User: What do these sequences represent, and how does the starting design sit on its target?

Target: MATETPETTETFTPLSFERATKAFDELGWQYDANEKTQTLQTGFSGIGMQVKFLAPNVIVATTVAVDAVKADRFEKLMAWARDYNLNNAYPSVSAFQDKENDLAALGVAYTMPGYWDYTEEQFRAHLTSAIDGVVNTCLAFLETFAPDVHQQVTQAQQQA

Starting design: SKFSQEELKKYLKLFGEQGVILDSVKERYERLKALVEKSDGEEVLKEASEFVNEIKKKYFKRP

In silico complex, binder last:
């Protein structure tokens, strides 16, 4: 019969929506929570995004649609997204066309797999890396397709 | 943390253009945007500044 060692005990727990809100609270990150949809709405560097629990996984995702990127840019955006996915391990990107509103938009997503348990430190580090990846990808998209918006977002971030 | 009427107009325009404004704050955004367009009264500027600071903290933080 094994005897427990008293020095340290790492706790591994399943992913959950409550772990995401707790991590945000502990990091001082403000957000809006919707418990019915298991979705946390927030933003970083002027990039709005969602953190969603869709059992068993935590998904960090956004869709970036700005007025400057019109629907006729869609084929160019598809090519950009294809090259992005080929040259970057994460996050995943997709091109969307909304002809009704005359927009082409970039979808950006990263899924933290929940098929195993995480310590608090592992969860926080992985979540932070996922958010970093989504932000950087969105900024790269804006720099290429809407440089004036990119400049405005960057200036607002520096003033914050 | 308190902004002039002109600064508030710029931030509120940016928030709308970026799609930062979500359903959870949309009514408050629209009301304050309309108020700031028509007034530079102390109470309007204070309330709108608090909103702008909230959105900056919520959407412009660093990961």
């Amino acid at each position: 019969m094994a005897t427990e060692t008293p020095e340290t005990t790492e706790t591994f727990t399943p992913l959950s929506f409550e772990r995401a809100t707790k991590a945000f609270d502990e990091l001082g990150w403000q957000y809006d929570a919707n418990e019915k949809t298991q979705t946390l709405q927030t933003g970083f560097s002027g990039i709005g995004m969602q953190v969603k629990f869709l059992a068993p996984n935590v998904i960090v995702a956004t869709t970036v649609a700005v007025d400057a990127v019109k629907a006729d840019r869609f084929e160019k955006l598809m090519a950009w997204a294809r090259d992005y996915n080929l040259n970057n391990a994460y996050p995943s990107v997709s091109a969307f066309q909304d002809k009704e509103n005359d927009l082409a938009a970039l979808g950006v997503a990263y899924t933290m797999p929940g098929y195993w348990d995480y310590t608090e430190e592992q969860f926080r580090a992985h979540l932070t890396s996922a958010i970093d990846g989504v932000v950087n990808t969105c900024l790269a998209f804006l720099e290429t397709f809407a440089p004036d918006v990119h400049q405005q977002v960057t200036q607002a971030q520096q003033q914050a | 943390s308190k902004f002039s009427q002109e600064e508030l107009k710029k931030y509120l325009k940016l928030f709308g253009e970026q799609g930062v404004i979500l359903d959870s704050v949309k009514e408050r955004y629209e009301r304050l945007k309309a108020l700031v367009e028509k007034s530079d009264g102390e109470e309007v500027l204070k309330e709108a500044s608090e909103f702008v600071n909230e959105i900056k903290k919520k959407y412009f933080k660093r990961p």

Expert: The target is a YbjN domain-containing protein from Corynebacterium, and the design is a 63-residue minibinder. All structures and outcomes here come from a prediction model, and real binding may differ.

The binder's Y59 and K61 form backbone hydrogen bonds with the target's F44, S45 and G46, while its F60 lies against G46 and A156. From the binder's first helix, Y11, L14 and Q18 meet a target helix at Q159, Q152 and V153 respectively. Each trial mutates the best design so far, called the template.

User: Would E17T, L22F and Y59F together bind better or worse than the start?

Expert: Neither; predicted binding is about the same, so the start remains the template. T17 settles against the target's V66, which E17 only grazes. The larger F22 adds target D32 and T42 to leucine's contact with Q41. F59 keeps the ring against T42 and G43 and still bonds through its backbone, suggesting the hydroxyl is dispensable here.

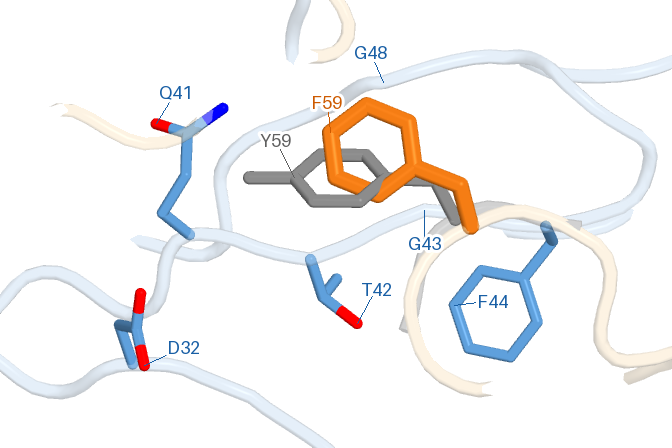
Y59F near target T42, G43 and F44, with the old side chain gray, the new one orange and target residues blue. Here and below, any dashes link polar atoms that lie close in one sampled model; a bond that most other predictions lack is treated as absent in the text.

User: Tell me if E17V, R62W and P63N compromise binding.

Expert: Yes, predicted binding is compromised, and the variant cannot be placed reliably. E17 and R62 hardly engage the target, but P63 rests on its F44 and I131. Polar asparagine may suit that hydrophobic patch poorly, though any of the mutations could be responsible.

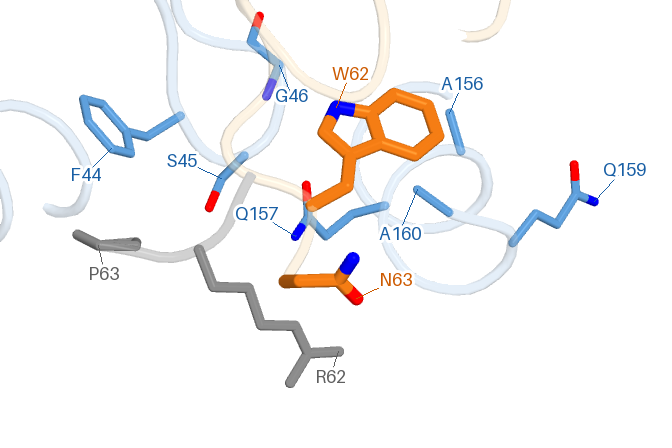
R62W and P63N overlaid on the earlier pose, near target F44, S45 and Q157.

User: Does Y59N reduce affinity?

Expert: Yes, predicted affinity decreases, and no dependable pose emerges. Y59, on the binder's third helix, covers the target's T42, G43 and G48. Glycines leave a flat surface that suits a ring, and small, polar asparagine probably cannot cover it.

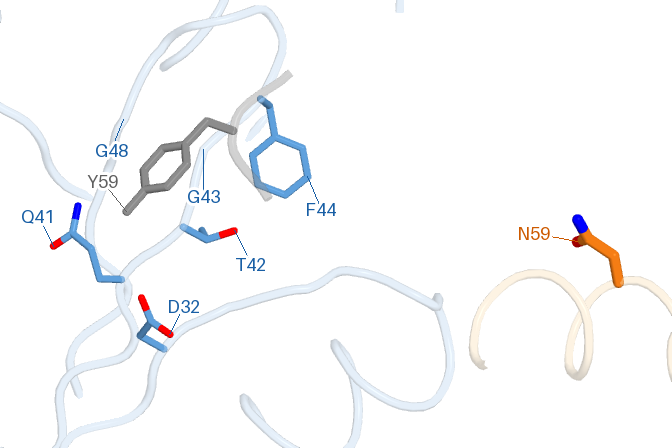
Y59N overlaid on the earlier pose, near target T42, G43 and G48.

User: Predict the direction in which L14Y, S24P and F60I shift affinity.

Expert: Downward; affinity likely drops, with the pose uncertain. The mutations enlarge a residue touching target Q152, stiffen a binder loop near D32, and remove the ring lying against G46 and A156. Their effects cannot be separated.

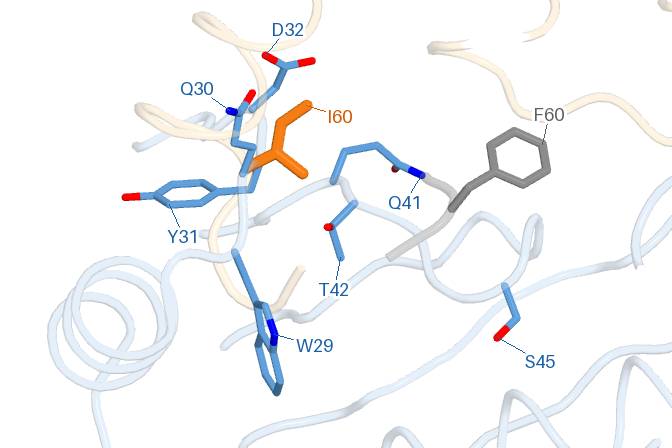
F60I overlaid on the earlier pose, with target W29, Q30, T42 and S45.

User: Would D23E bind better or worse?

Expert: Far better, according to the prediction, and it becomes the template. D23, in a binder loop, has no lasting target contact, and the longer E23 only brushes target D32, which hardly explains the gain.

The interface shifts elsewhere. The binder's E17 now meets V66 and hydrogen-bonds to the backbone of D67, and its Q18 gains a backbone bond with G48. Its K57 leaves Q30, and its K58 loses the salt bridge to D32 and the backbone bond to G43. The benefit may come from this reseating.

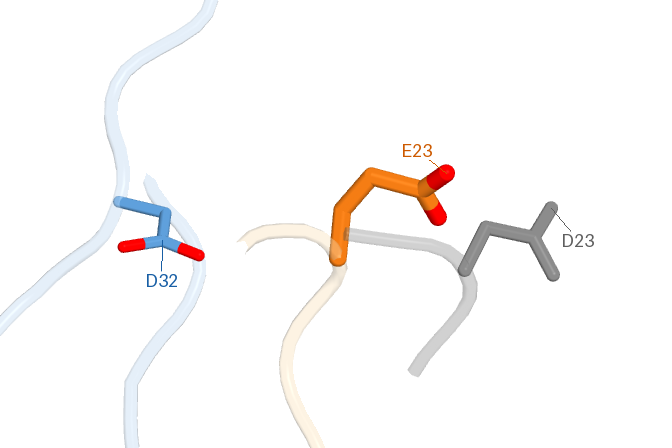
D23E beside target D32.

User: Do Q18D and Y59T compromise binding?

Expert: Yes, severely in the prediction, which finds no trustworthy pose. Q18 reaches the target's V153 and the backbone of G46, whereas aspartate is shorter and brings charge toward a hydrophobic residue. T59 gives up the ring against Q30 and G43. Either could hurt.

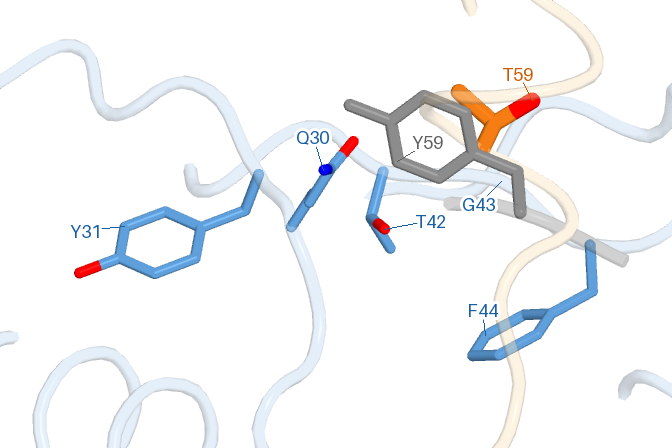
Y59T near target Q30, T42 and G43.

User: Do G19L and K56T reduce affinity?

Expert: Yes, predicted affinity decreases sharply. The binder's long K56 lies along target A156, Q159 and A160, while T56 only skims A160. L19 stays as marginal to target G48 as glycine is. Lost reach at 56 or lost loop flexibility at 19 could explain it.

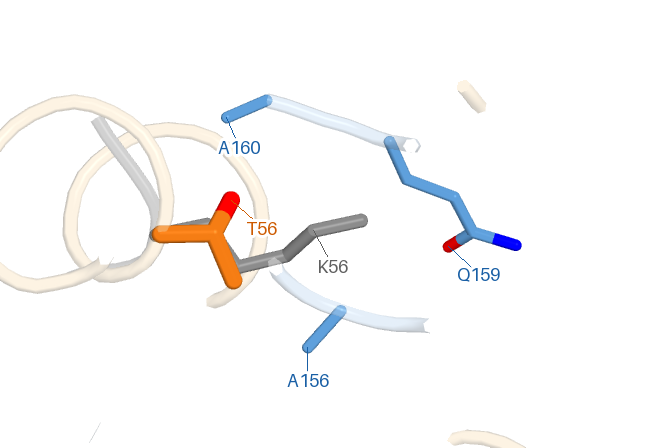
K56T beside target A156, Q159 and A160.

User: Which way does L22Y shift affinity?

Expert: Downward; affinity likely drops a long way. Tyrosine keeps leucine's contacts with target D32, Q41 and T42, loses Y31, and adds hydrogen bonds to the backbones of T42 and M49. The binder's Y59 gains T42, but its V20 leaves G46. The contacts do not clearly explain so large a drop, and extra hydrogen bonds evidently guarantee nothing.

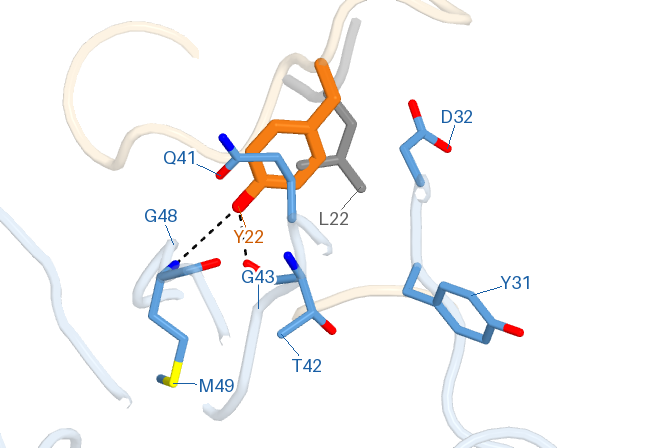
L22Y among target D32, Q41, T42 and M49.

User: Would Y59P with F60V bind better or worse?

Expert: Predicted binding is far worse, with no reliable placement. Proline lacks the amide hydrogen and restricts the backbone just where the binder bonds to target F44, S45 and G46. Valine probably cannot span G46, V153, A156 and Q157 as F60 does.

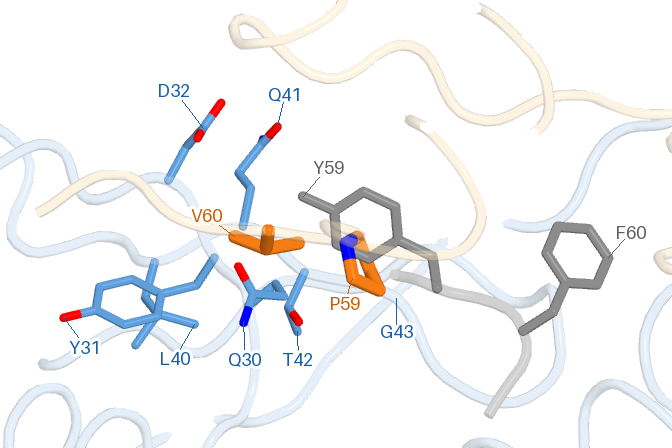
Y59P and F60V overlaid on the earlier pose, near target Q30, T42 and G43.

User: Does F60L alone compromise binding?

Expert: Yes, predicted binding suffers greatly, and the pose is unresolved. Leucine is still hydrophobic, so the space between the target's G46 loop and its A156 helix seems to need phenylalanine's size or flat shape too.

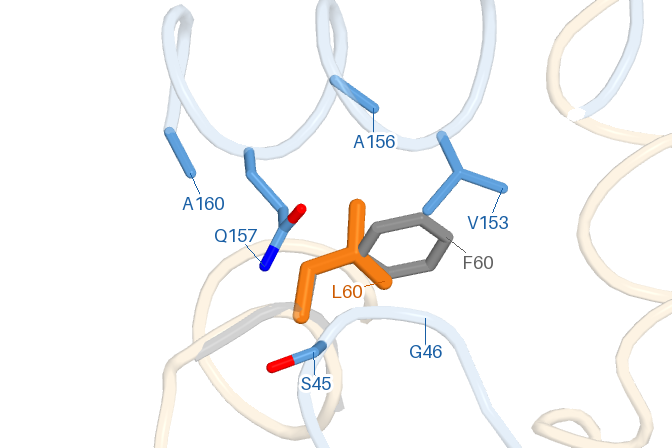
F60L near target G46, V153, A156 and Q157.

User: Do L22T and K56L reduce affinity?

Expert: No, predicted affinity increases, and both join D23E in the template. T22 gives up target Y31 and T42 but stays against D32 and Q41, hydrogen-bonding to D32. L56 drops Q159 and keeps A156 and A160, small nonpolar residues that plausibly suit leucine. The binder's E23 gains a backbone bond to Q41 and its Y59 meets T42, while its Y11 loses the bond to Q159. Neither mutation can take sole credit.

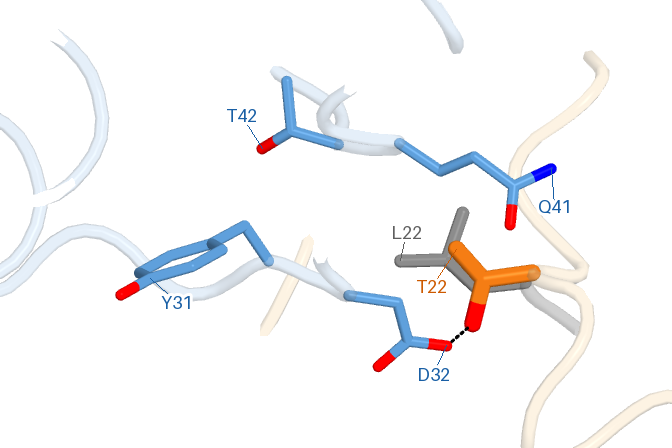
L22T beside target D32, Q41 and T42.

User: In which direction do Y59W and F60A move affinity?

Expert: Steeply downward in the prediction, with no convincing pose. Alanine removes the ring against target G46, A156 and Q157, and tryptophan may crowd T42 and G43. Since even F60L is costly, F60A could suffice, leaving tryptophan's own effect unknown.

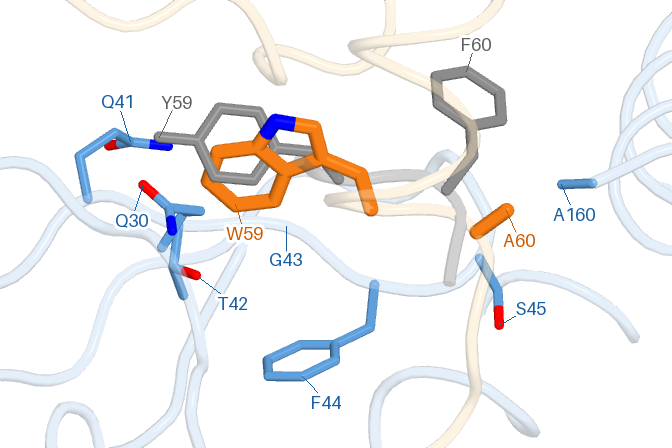
Y59W and F60A near target T42, G43, F44 and A160.

User: Would Y59F with K61M bind better or worse?

Expert: Worse than the template, as modelled. M61 keeps lysine's backbone bond to target S45 and adds contact with W29, Q30 and F44, while the binder's F60 gains S45 and a backbone bond to Q157. However, F59 loses the backbone bonds to F44, S45 and G46. That may be the cost, but Y59F keeps such bonds in the first trial, so the missing hydroxyl alone is a doubtful cause.

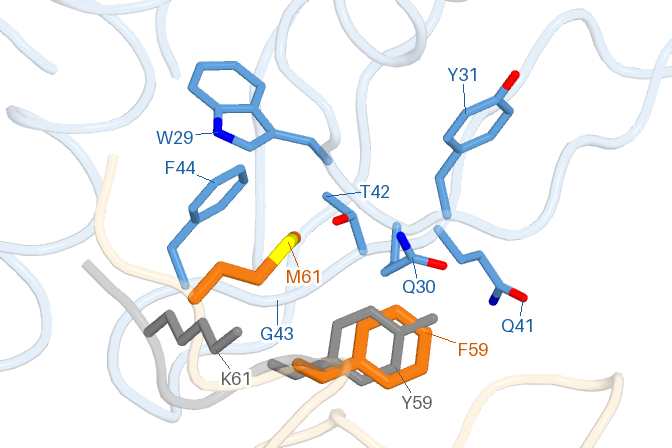
Y59F and K61M near target W29, Q30, G43 and F44.

User: Tell me if Y59R and P63G compromise binding.

Expert: Yes, heavily; the model cannot settle on a pose. Flexible, charged arginine replaces the ring over target Q30, T42 and G43, and glycine leaves no side chain for F44 and I131. Both plausibly contribute.

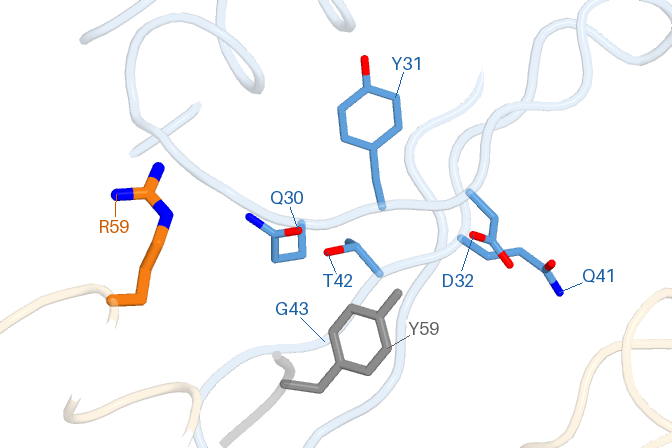
Y59R overlaid on the earlier pose, near target Q30, T42 and G43.

User: Do K58Y and F60E reduce affinity?

Expert: Yes, expected affinity falls sharply, and placement is uncertain. K58 touches only target Q30, whereas F60E puts a charge where the ring meets G46 and A156. Given F60L, position 60 is the likelier cause.

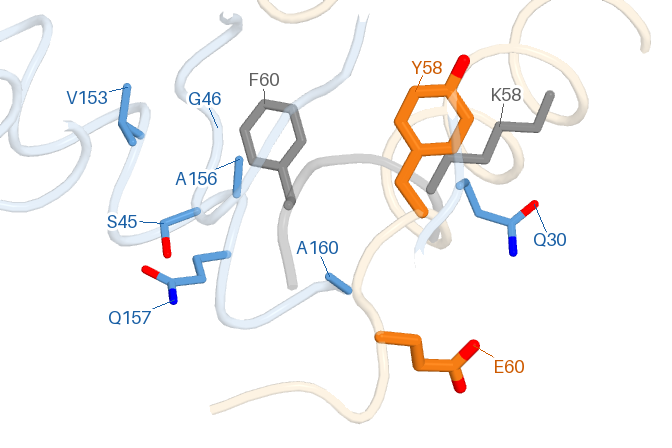
K58Y and F60E overlaid on the earlier pose, near target Q30, G46 and A156.

User: Predict how Y11F, Y59L and P63A shift affinity.

Expert: Downward; affinity likely drops greatly, and no firm pose appears. F11 retains a ring where tyrosine meets target A156, but L59 lacks one for T42 and G43, and A63 offers less to F44 and I131. The loss at 59 fits Y59N, though it is not isolated here.

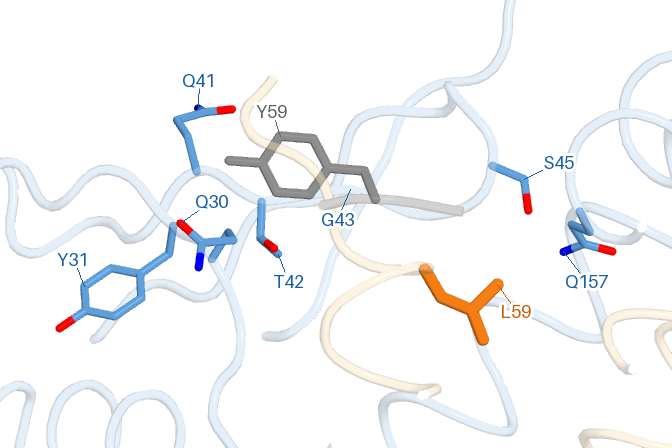
Y59L near target Q30, T42 and G43.

User: Would S1M, Q18M and P63I bind better or worse?

Expert: Better, by the prediction, and all are carried into the template. M1 rests on target Q159, which serine only brushes. M18 gives up glutamine's hydrogen bond to G46, keeps the backbone bond with G48, and extends from V153 to L142 and V149. I63 adds W29, T128 and D132 to proline's F44 and I131. Fuller burial of hydrophobic surface probably helps, though the individual shares are unknown.

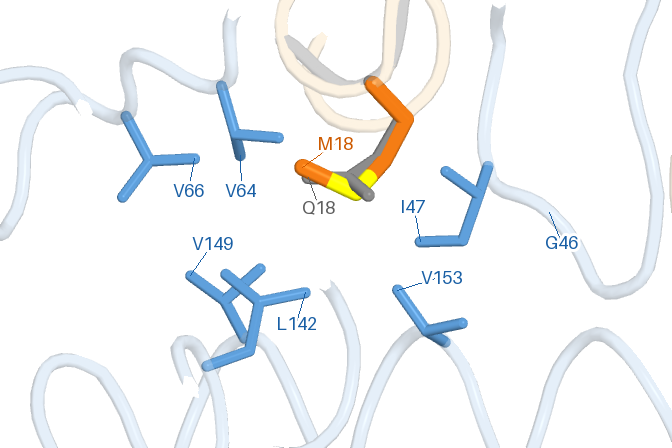
Q18M near target L142, V149 and V153.

User: Do F3Q, T22H and E23Y compromise binding?

Expert: Yes, predicted binding weakens. Position 3 makes no steady contact either way. H22 still touches target D32 and Q41 but loses threonine's hydrogen bond, and Y23 trades the backbone bond to Q41 for a glancing contact with N34. The binder's K57 regains Q30 and its K58 the D32 salt bridge, but its M18 loses G48 and L142 and its V20 leaves G46. Bulkier loop residues may unseat this region.

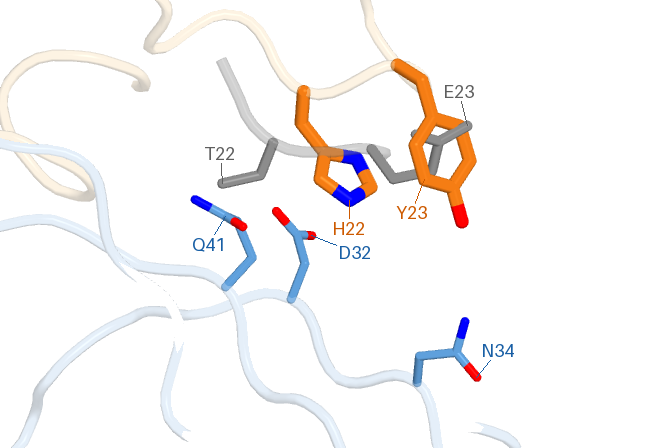
T22H and E23Y near target D32, N34 and Q41.

User: Which design is best overall?

Expert: The template carrying S1M, Q18M, L22T, D23E, K56L and P63I. It has a confidently modelled interface and is predicted to bind far better than the start.

Final design: MKFSQEELKKYLKLFGEMGVITESVKERYERLKALVEKSDGEEVLKEASEFVNEILKKYFKRI

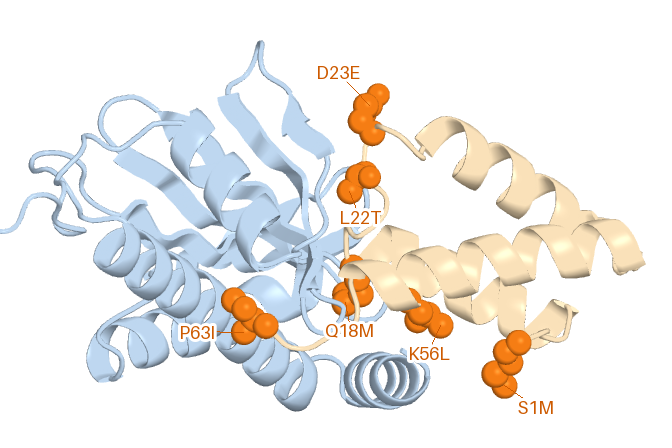
The final complex, with the target pale blue, the binder pale orange and side chains that differ from the start as orange spheres.

User: What does this target want from a binder?

Expert: The predictions favor the binder's Y59 and F60 as aromatic anchors, with the backbone at 59 and 61 bonded to the target's F44 to G46 stretch. Tyrosine is the safest choice at 59, where phenylalanine gives mixed results, and every variant replacing F60 fares worse.

Around these, they favor hydrophobic side chains, on evidence from combined mutations: methionine at 18 for target L142, V149 and V153, leucine at 56 for A156 and A160, and isoleucine at 63 for W29, F44 and I131. Near target D32 and Q41, they favor a small hydrogen-bonding threonine at 22 and glutamate at 23, the only gain traced to a single mutation.

They argue against losing either aromatic anchor, against tyrosine at 22 and, less certainly, against small or polar residues at 63.